# Changing a minibinder for RghR, one side chain at a time

The target was the HTH-type transcriptional repressor RghR: MTKETFGEYIRRLREERNLPLRKVAAQLDVDTSTLSKVERGERPMSIDYLKPLSQILKIDYKELQVRFLADSINANYGKLEYLEDGLDEVINQIKKNKK

The starting design was a helical minibinder of 94 residues: SLDFLKKHLKQAEEIEKEAEEKLDPENEDVQHLGLVISLVKIAIEVKLNKFENLIEDGGVSEEELERMMARSRRRHERYIRSLREDLEELKAQQ

Structure prediction before any mutation:
């Protein structure tokens, strides 16, 4: 049961579409080495790249954003003992503040 | 087993797909439901990743892991039930 990291997910999608790393990096206006590090999980991806990347990879922007946020929260806050309680609170606040 | 989390994620996705197919995307309440569904999916993914790591690392006892998973299961079942209720309410208003 090997868990695919966000970077590995992006690499898989890119490779499935036969897109060279250099072409995707150029379209994002980033160094090829930077994108390579993001795909290997050695560098976090900037949120500014989510929308262009979803267009380049032709995937649902919402799905990409969900995967990115989940991975980021785990990477930055996964060790917090009460993380789940905090996420529950956010959900409750959003539901109650519908207006 | 972590199958319950994968099941909950699939249930949230099914609710989302049904909302997209049957409800007016320009309705503000429908858009709000979509936001809540996305947040639930994020919360489930976070816990799936956390439990996978705990299982691989072996840093907690099986008894403690079972208690953590039971608590998470109950919480996510509440989320899914609430999403379903919201979906059905909006369908009835349409």
């Amino acid at each position: 049961m090997t868990k695919e990291t966000f970077g590995e997910y992006i690499r898989r999608l890119r490779e499935e579409r036969n897109l060279p790393l250099r072409k995707v990096a150029a379209q994002l206006d980033v160094d090829t080495s930077t994108l390579s590090k993001v795909e290997r999980g050695e560098r976090p991806m900037s949120i500014d790249y989510l929308k262009p990347l979803s267009q380049i990879l032709k995937i649902d922007y919402k799905e990409l954003q969900v995967r990115f946020l989940a991975d980021s929260i785990n990477a930055n806050y996964g060790k917090l003992e009460y993380l789940e309680d905090g996420l529950d609170e956010v959900i409750n606040q959003i539901k109650k503040n519908k207006k | 087993s972590l199958d319950f989390l994968k099941k909950h994620l699939k249930q949230a996705e099914e609710i989302e797909k049904e909302a997209e197919e049957k409800l007016d995307p320009e309705n503000e309440d429908v858009q709000h439901l979509g936001l809540v569904i996305s947040l639930v999916k994020i919360a489930i993914e976070v816990k799936l990743n956390k439990f996978e790591n705990l299982i691989e690392d072996g840093g907690v006892s099986e008894e403690e892991l079972e208690r953590m998973m039971a608590r998470s299961r109950r919480r996510h079942e509440r989320y899914i039930r609430s999403l379903r209720e919201d979906l059905e309410e909006l369908k009835a208003q349409q």

The site lay mostly on the target's helices, where Val66, Leu69, Ala70, Ile73, Leu87, Ile91 and Ile94 formed a nonpolar surface bordered by charges. The binder's second helix covered that surface, its first helix faced target Lys62, and its third met target Glu84, Asp85, Asp88 and Lys95.

Each candidate made one change to the parent sequence, meaning the best design up to that point. All structures and binding effects were computed, not measured.

## 1. Asp86 to Trp

Binder Asp86, on the third helix, formed a salt bridge with target Lys95. Checked in silico, Trp here looked like a downgrade. The complex could not be modelled reliably, so bulk and lost charge were only possible explanations.

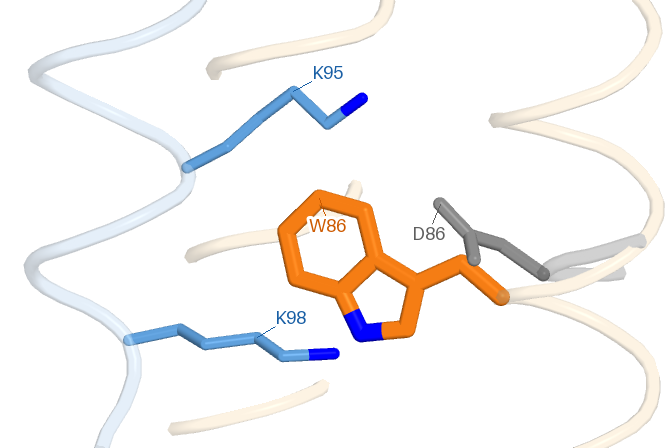
Asp86 to Trp near target Lys95 and Lys98, with the old side chain gray, the new one orange and target residues blue. In every panel, a dashed line is a polar contact in that particular model; a bond that most other predictions lack is treated as absent in the text.

## 2. Asp29 to Tyr

Early in the second helix, binder Asp29 made a salt bridge with target Lys98. The Tyr form was predicted to perform on a par with the parent sequence. Tyr still rested against that lysine, suggesting the charge pair was dispensable.

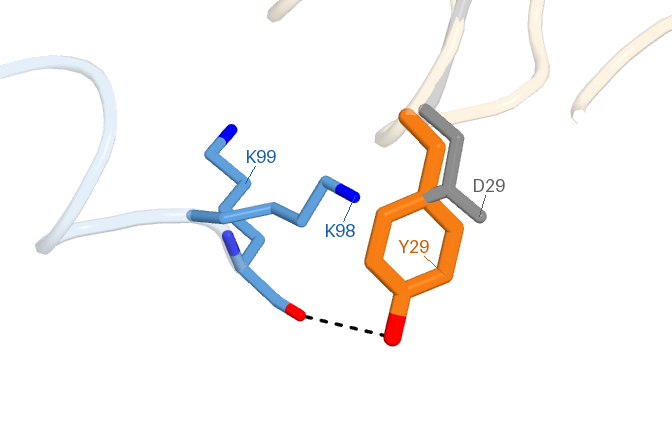
Asp29 to Tyr beside target Lys98 and Lys99.

## 3. Glu16 to Thr

Binder Glu16, on the first helix, paired with target Lys62. With Thr, predicted binding held steady. Thr hardly reached the lysine, but a salt bridge appeared between binder Lys41 and target Glu63, perhaps compensating.

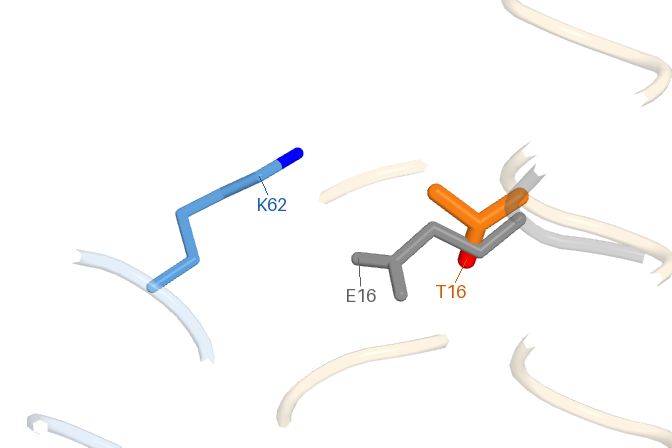
Glu16 to Thr facing target Lys62.

## 4. Ser38 to Ile

Binder Ser38, on the second helix, grazed target Lys62 and Val66. Ile was expected to make binding neither stronger nor weaker. It settled against target Lys62, a contact that apparently added little.

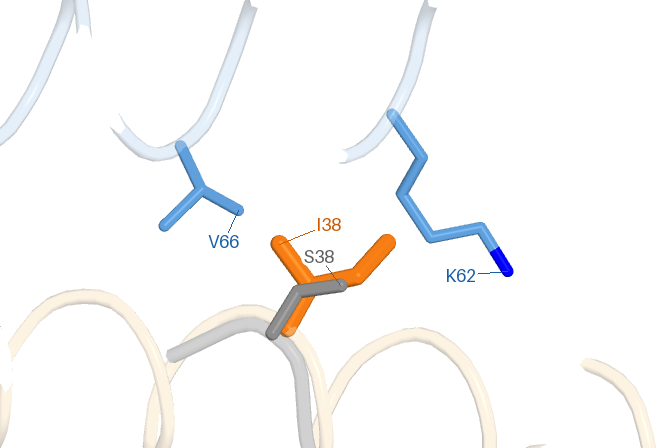
Ser38 to Ile with target Lys62 and Val66.

## 5. Val46 to Ile

Binder Val46 nestled among target Ala70, Ile73, Asn74 and Leu87, with a backbone hydrogen bond to the asparagine. The Ile variant was predicted to bind worse. It yielded no dependable placement, possibly because the pocket lacked room for another carbon.

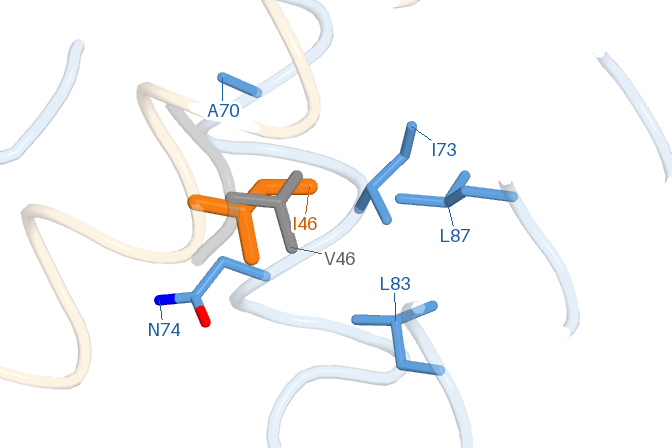
Val46 to Ile among target Ala70, Ile73, Asn74 and Leu87.

## 6. Lys50 to Ile

One turn along, binder Lys50 brushed target Asn74, Gly78 and Leu80. In silico, Ile looked like an upgrade, and this candidate became the parent sequence. Ile only skimmed target Asn74, Gly78 and Leu83, so the contacts did not explain the gain.

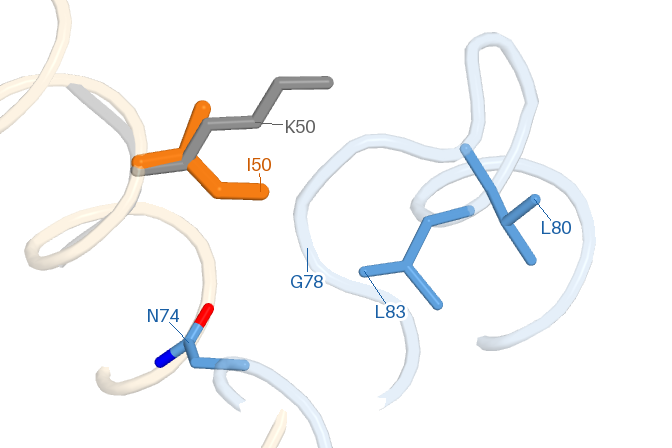
Lys50 to Ile near target Asn74, Gly78, Leu80 and Leu83.

## 7. Glu52 to Asp

Binder Glu52 leaned on Lys3, in a target loop. The Asp form performed about as well as the parent sequence in the predictions and was not kept. The shorter side chain nearly lost the lysine, suggesting that contact mattered little.

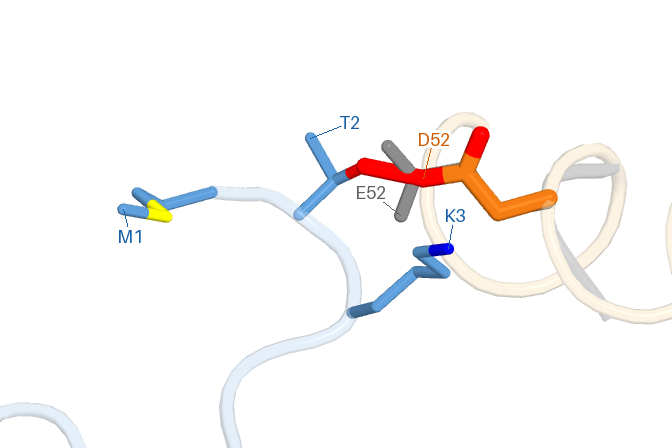
Glu52 to Asp beside target Met1, Thr2 and Lys3.

## 8. Val46 to Ile, alongside Ile50

In the updated parent sequence, binder Val46 still sat against target Ala70, Ile73, Asn74 and Leu87. With Ile, predicted binding weakened sharply. Again no trustworthy complex emerged, strengthening the inference that this pocket fitted Val closely.

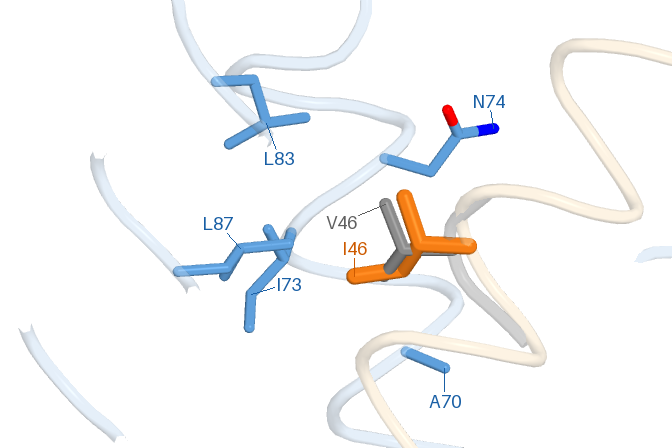
Val46 to Ile with target Ala70, Ile73, Asn74 and Leu87.

## 9. Arg75 to His

Binder Arg75, on the third helix, formed salt bridges with target Glu84, Asp85 and Asp88. There was reason to expect that His made binding weaker. It touched and hydrogen-bonded to target Asp88, but the salt bridges vanished. A shorter, mostly neutral side chain probably served this acidic cluster poorly.

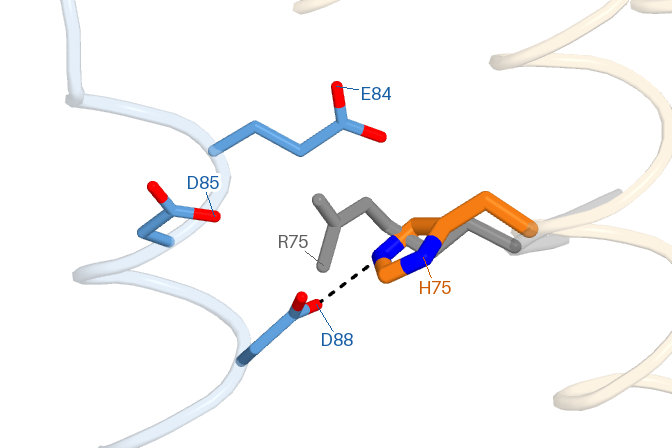
Arg75 to His facing target Glu84, Asp85 and Asp88.

## 10. Ile42 to Leu

Midway along the second helix, binder Ile42 pressed against target Val66, Leu69 and Ala70. For the Leu variant, the modelled interface bound far worse. Its geometry was too uncertain to interpret, but since Leu and Ile are the same size, the position of the branch probably mattered.

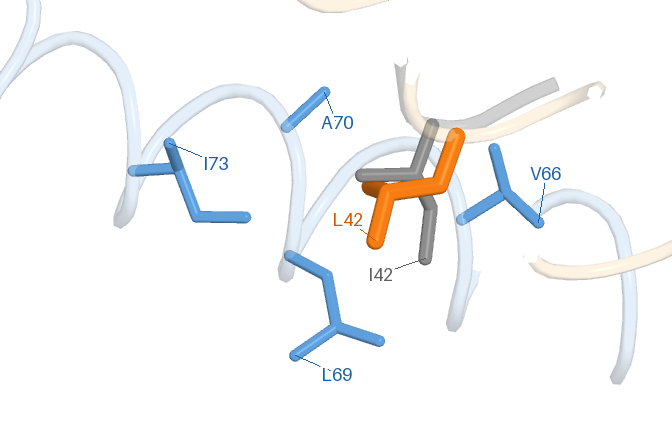
Ile42 to Leu among target Val66, Leu69, Ala70 and Ile73.

## 11. Ile42 to Met

Binder Ile42, still against target Val66, Leu69 and Ala70, next became Met. Checked computationally, this looked like a downgrade. Met reached target Leu69, Ala70 and Ile73 but left Val66. Binder Glu20, Lys41 and Glu45 also lost their respective contacts with target Lys62, Val66 and Ala70, while binder His32 and Arg75 gained packing against target Ile94 and Asp88. The longer side chain may have shifted how the binder sat.

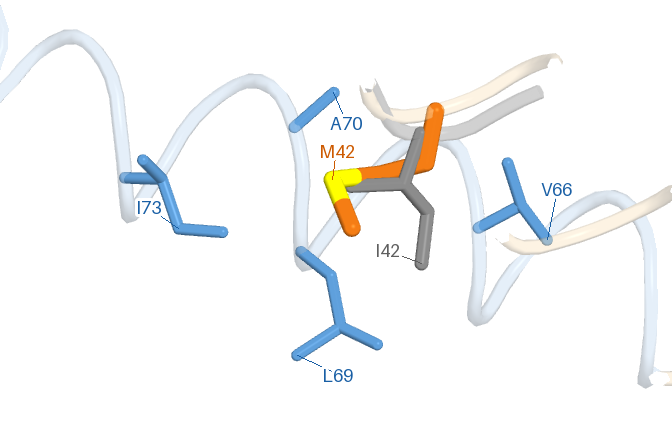
Ile42 to Met with target Val66, Leu69, Ala70 and Ile73.

## 12. Ala43 to Leu

Binder Ala43 made only glancing contact with target Leu87 and Ile91. The Leu form was predicted to perform worse than the parent sequence. Leu engaged both residues, and binder Arg75 gained packing against target Asp88, so the contacts alone did not explain the loss. Crowding was one possibility.

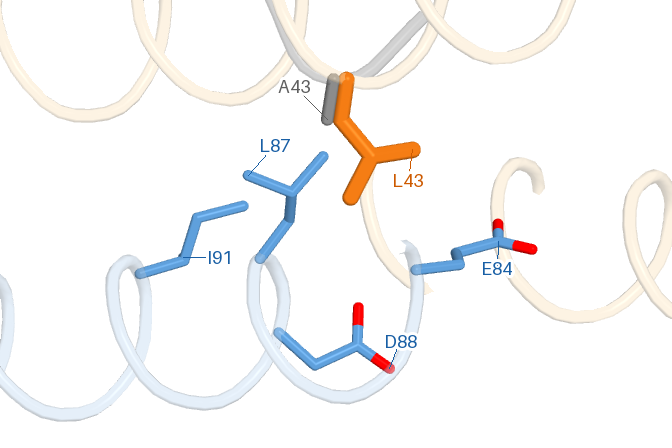
Ala43 to Leu near target Leu87 and Ile91.

## 13. Asp29 to Ala

Binder Asp29 by now only grazed target Lys98. With Ala, computed binding held steady. Ala had no lasting target contact, and binder Lys41 came away from target Val66. As with Tyr, the charge at position 29 seemed unnecessary.

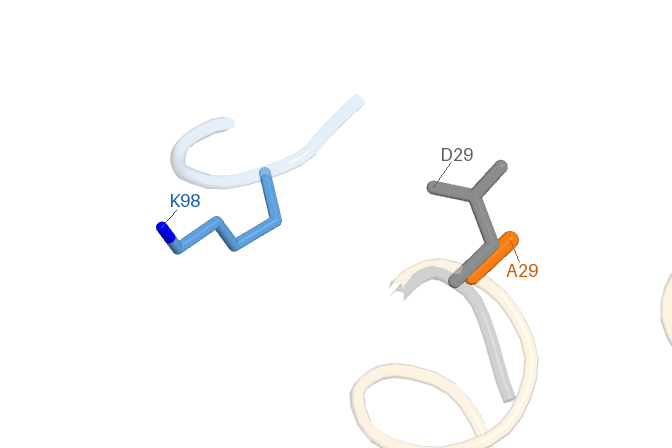
Asp29 to Ala beside target Lys98.

## 14. Asp3 to Val

Binder Asp3, on the first helix, had no stable partner on the target. Val was expected to leave binding about the same. It found no partner either. Binder Glu52 lost contact with target Lys3 and binder Asp86 lost its salt bridge to target Lys95, suggesting neither interaction was essential.

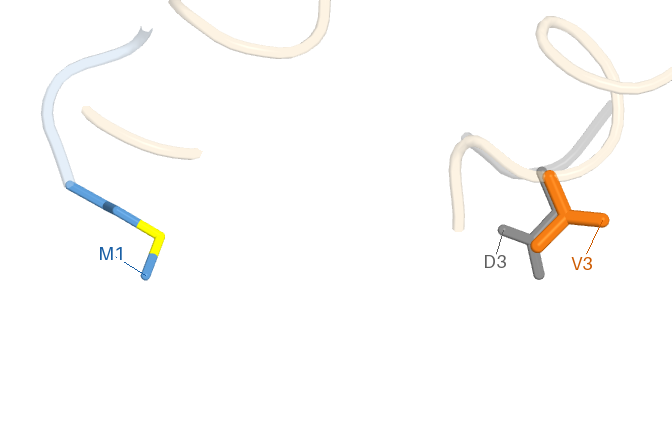
Asp3 to Val with target Met1.

## 15. Glu45 to Leu

Binder Glu45, on the second helix, lay against target Ala70. The Leu variant was predicted to bind far better and became the parent sequence. Leu covered the same alanine, and binder Arg75 gained packing against target Asp88. Leu likely matched this nonpolar spot without the cost of stripping water from a charged group.

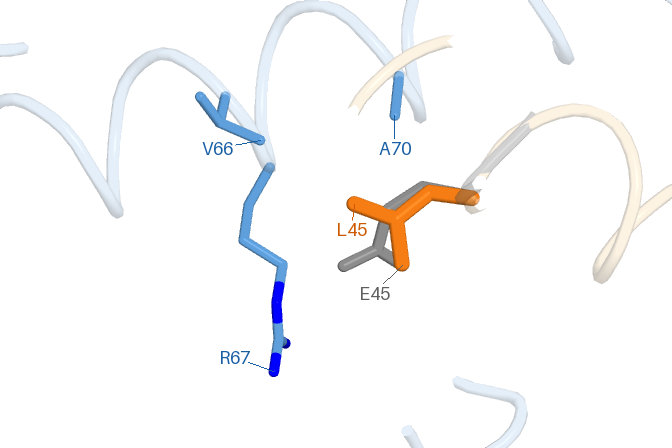
Glu45 to Leu facing target Val66, Arg67 and Ala70.

## 16. Lys47 to Met

Binder Lys47 ran alongside target Glu84 and formed a salt bridge with it. In silico, Met looked like an upgrade, and it joined the parent sequence. Met kept the packing without the salt bridge, while binder Arg75 gained a hydrogen bond to that glutamate's backbone. A neutral chain may have been easier to bury and a better neighbor for the arginine.

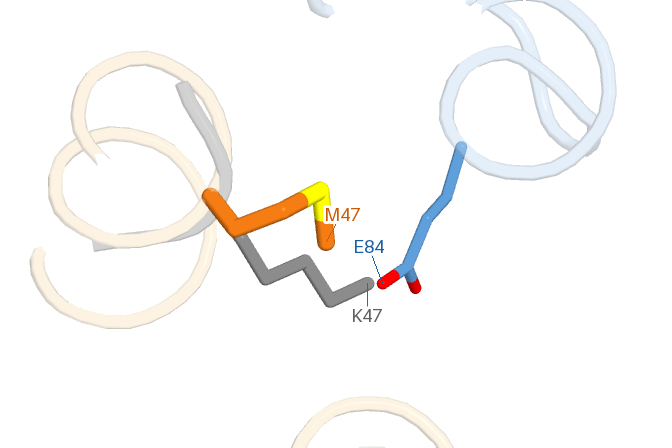
Lys47 to Met beside target Glu84.

## 17. Glu89 to Ser

Binder Glu89, late in the third helix, made no persistent target contact. The Ser form was predicted to match the parent sequence, which stayed unchanged. Ser also stayed clear of the target, probably explaining the indifference.

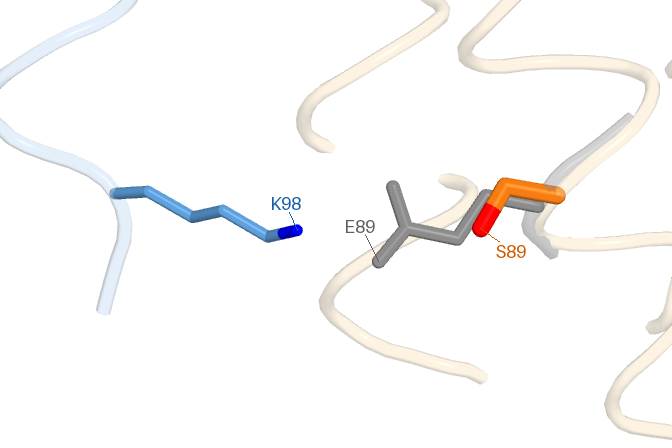
Glu89 to Ser with target Lys98.

## 18. Leu45 to Gly

Binder Leu45 covered target Ala70. With Gly, predicted binding weakened. Gly left the alanine and merely brushed target Asn74. Removing the side chain likely sacrificed nonpolar contact and may also have loosened the helix.

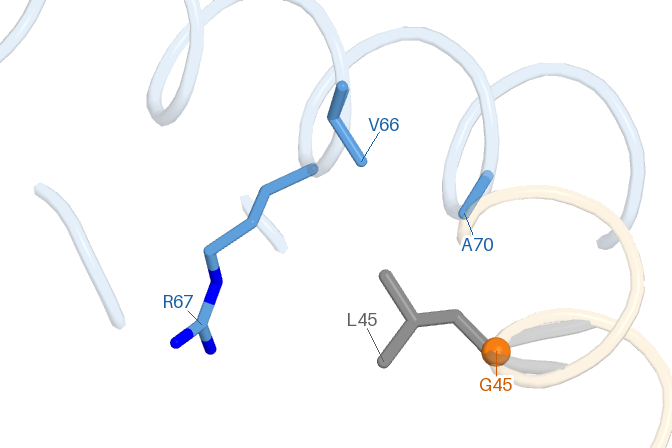
Leu45 to Gly near target Val66, Arg67 and Ala70.

## The final design

The best design carried Lys50 to Ile, Glu45 to Leu and Lys47 to Met. Its interface was modelled with confidence, and it was predicted to bind far better than the start.

Its sequence was: SLDFLKKHLKQAEEIEKEAEEKLDPENEDVQHLGLVISLVKIAILVMLNIFENLIEDGGVSEEELERMMARSRRRHERYIRSLREDLEELKAQQ

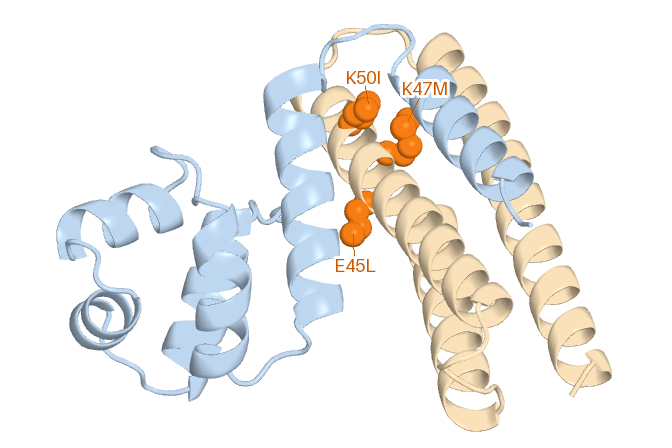
The final complex, with the target pale blue, the binder pale orange and side chains that differ from the start as orange spheres.

## What RghR wants from a binder

The predictions favored a closely fitted, nonpolar face on the binder's second helix, with Ile42 against target Val66, Leu69 and Ala70, and Val46 among target Ala70, Ile73, Asn74 and Leu87. Nearby, they preferred a small Ala at binder position 43, and Leu45, Met47 and Ile50 over the original charged residues. Binder Leu35 and Leu39 extended this face to target Ile94, though neither was varied.

Charge was favored where binder Arg75 met target Glu84, Asp85 and Asp88. The changes tried at binder positions 3, 16, 29, 38, 52 and 89 made little predicted difference.

The predictions argued against reshaping binder Ile42, enlarging Ala43 or Val46, putting Glu or Gly at position 45, trading Arg75 for His, or placing Trp at position 86. They favored adding nonpolar side chains around the center of the interface while preserving the shapes within it.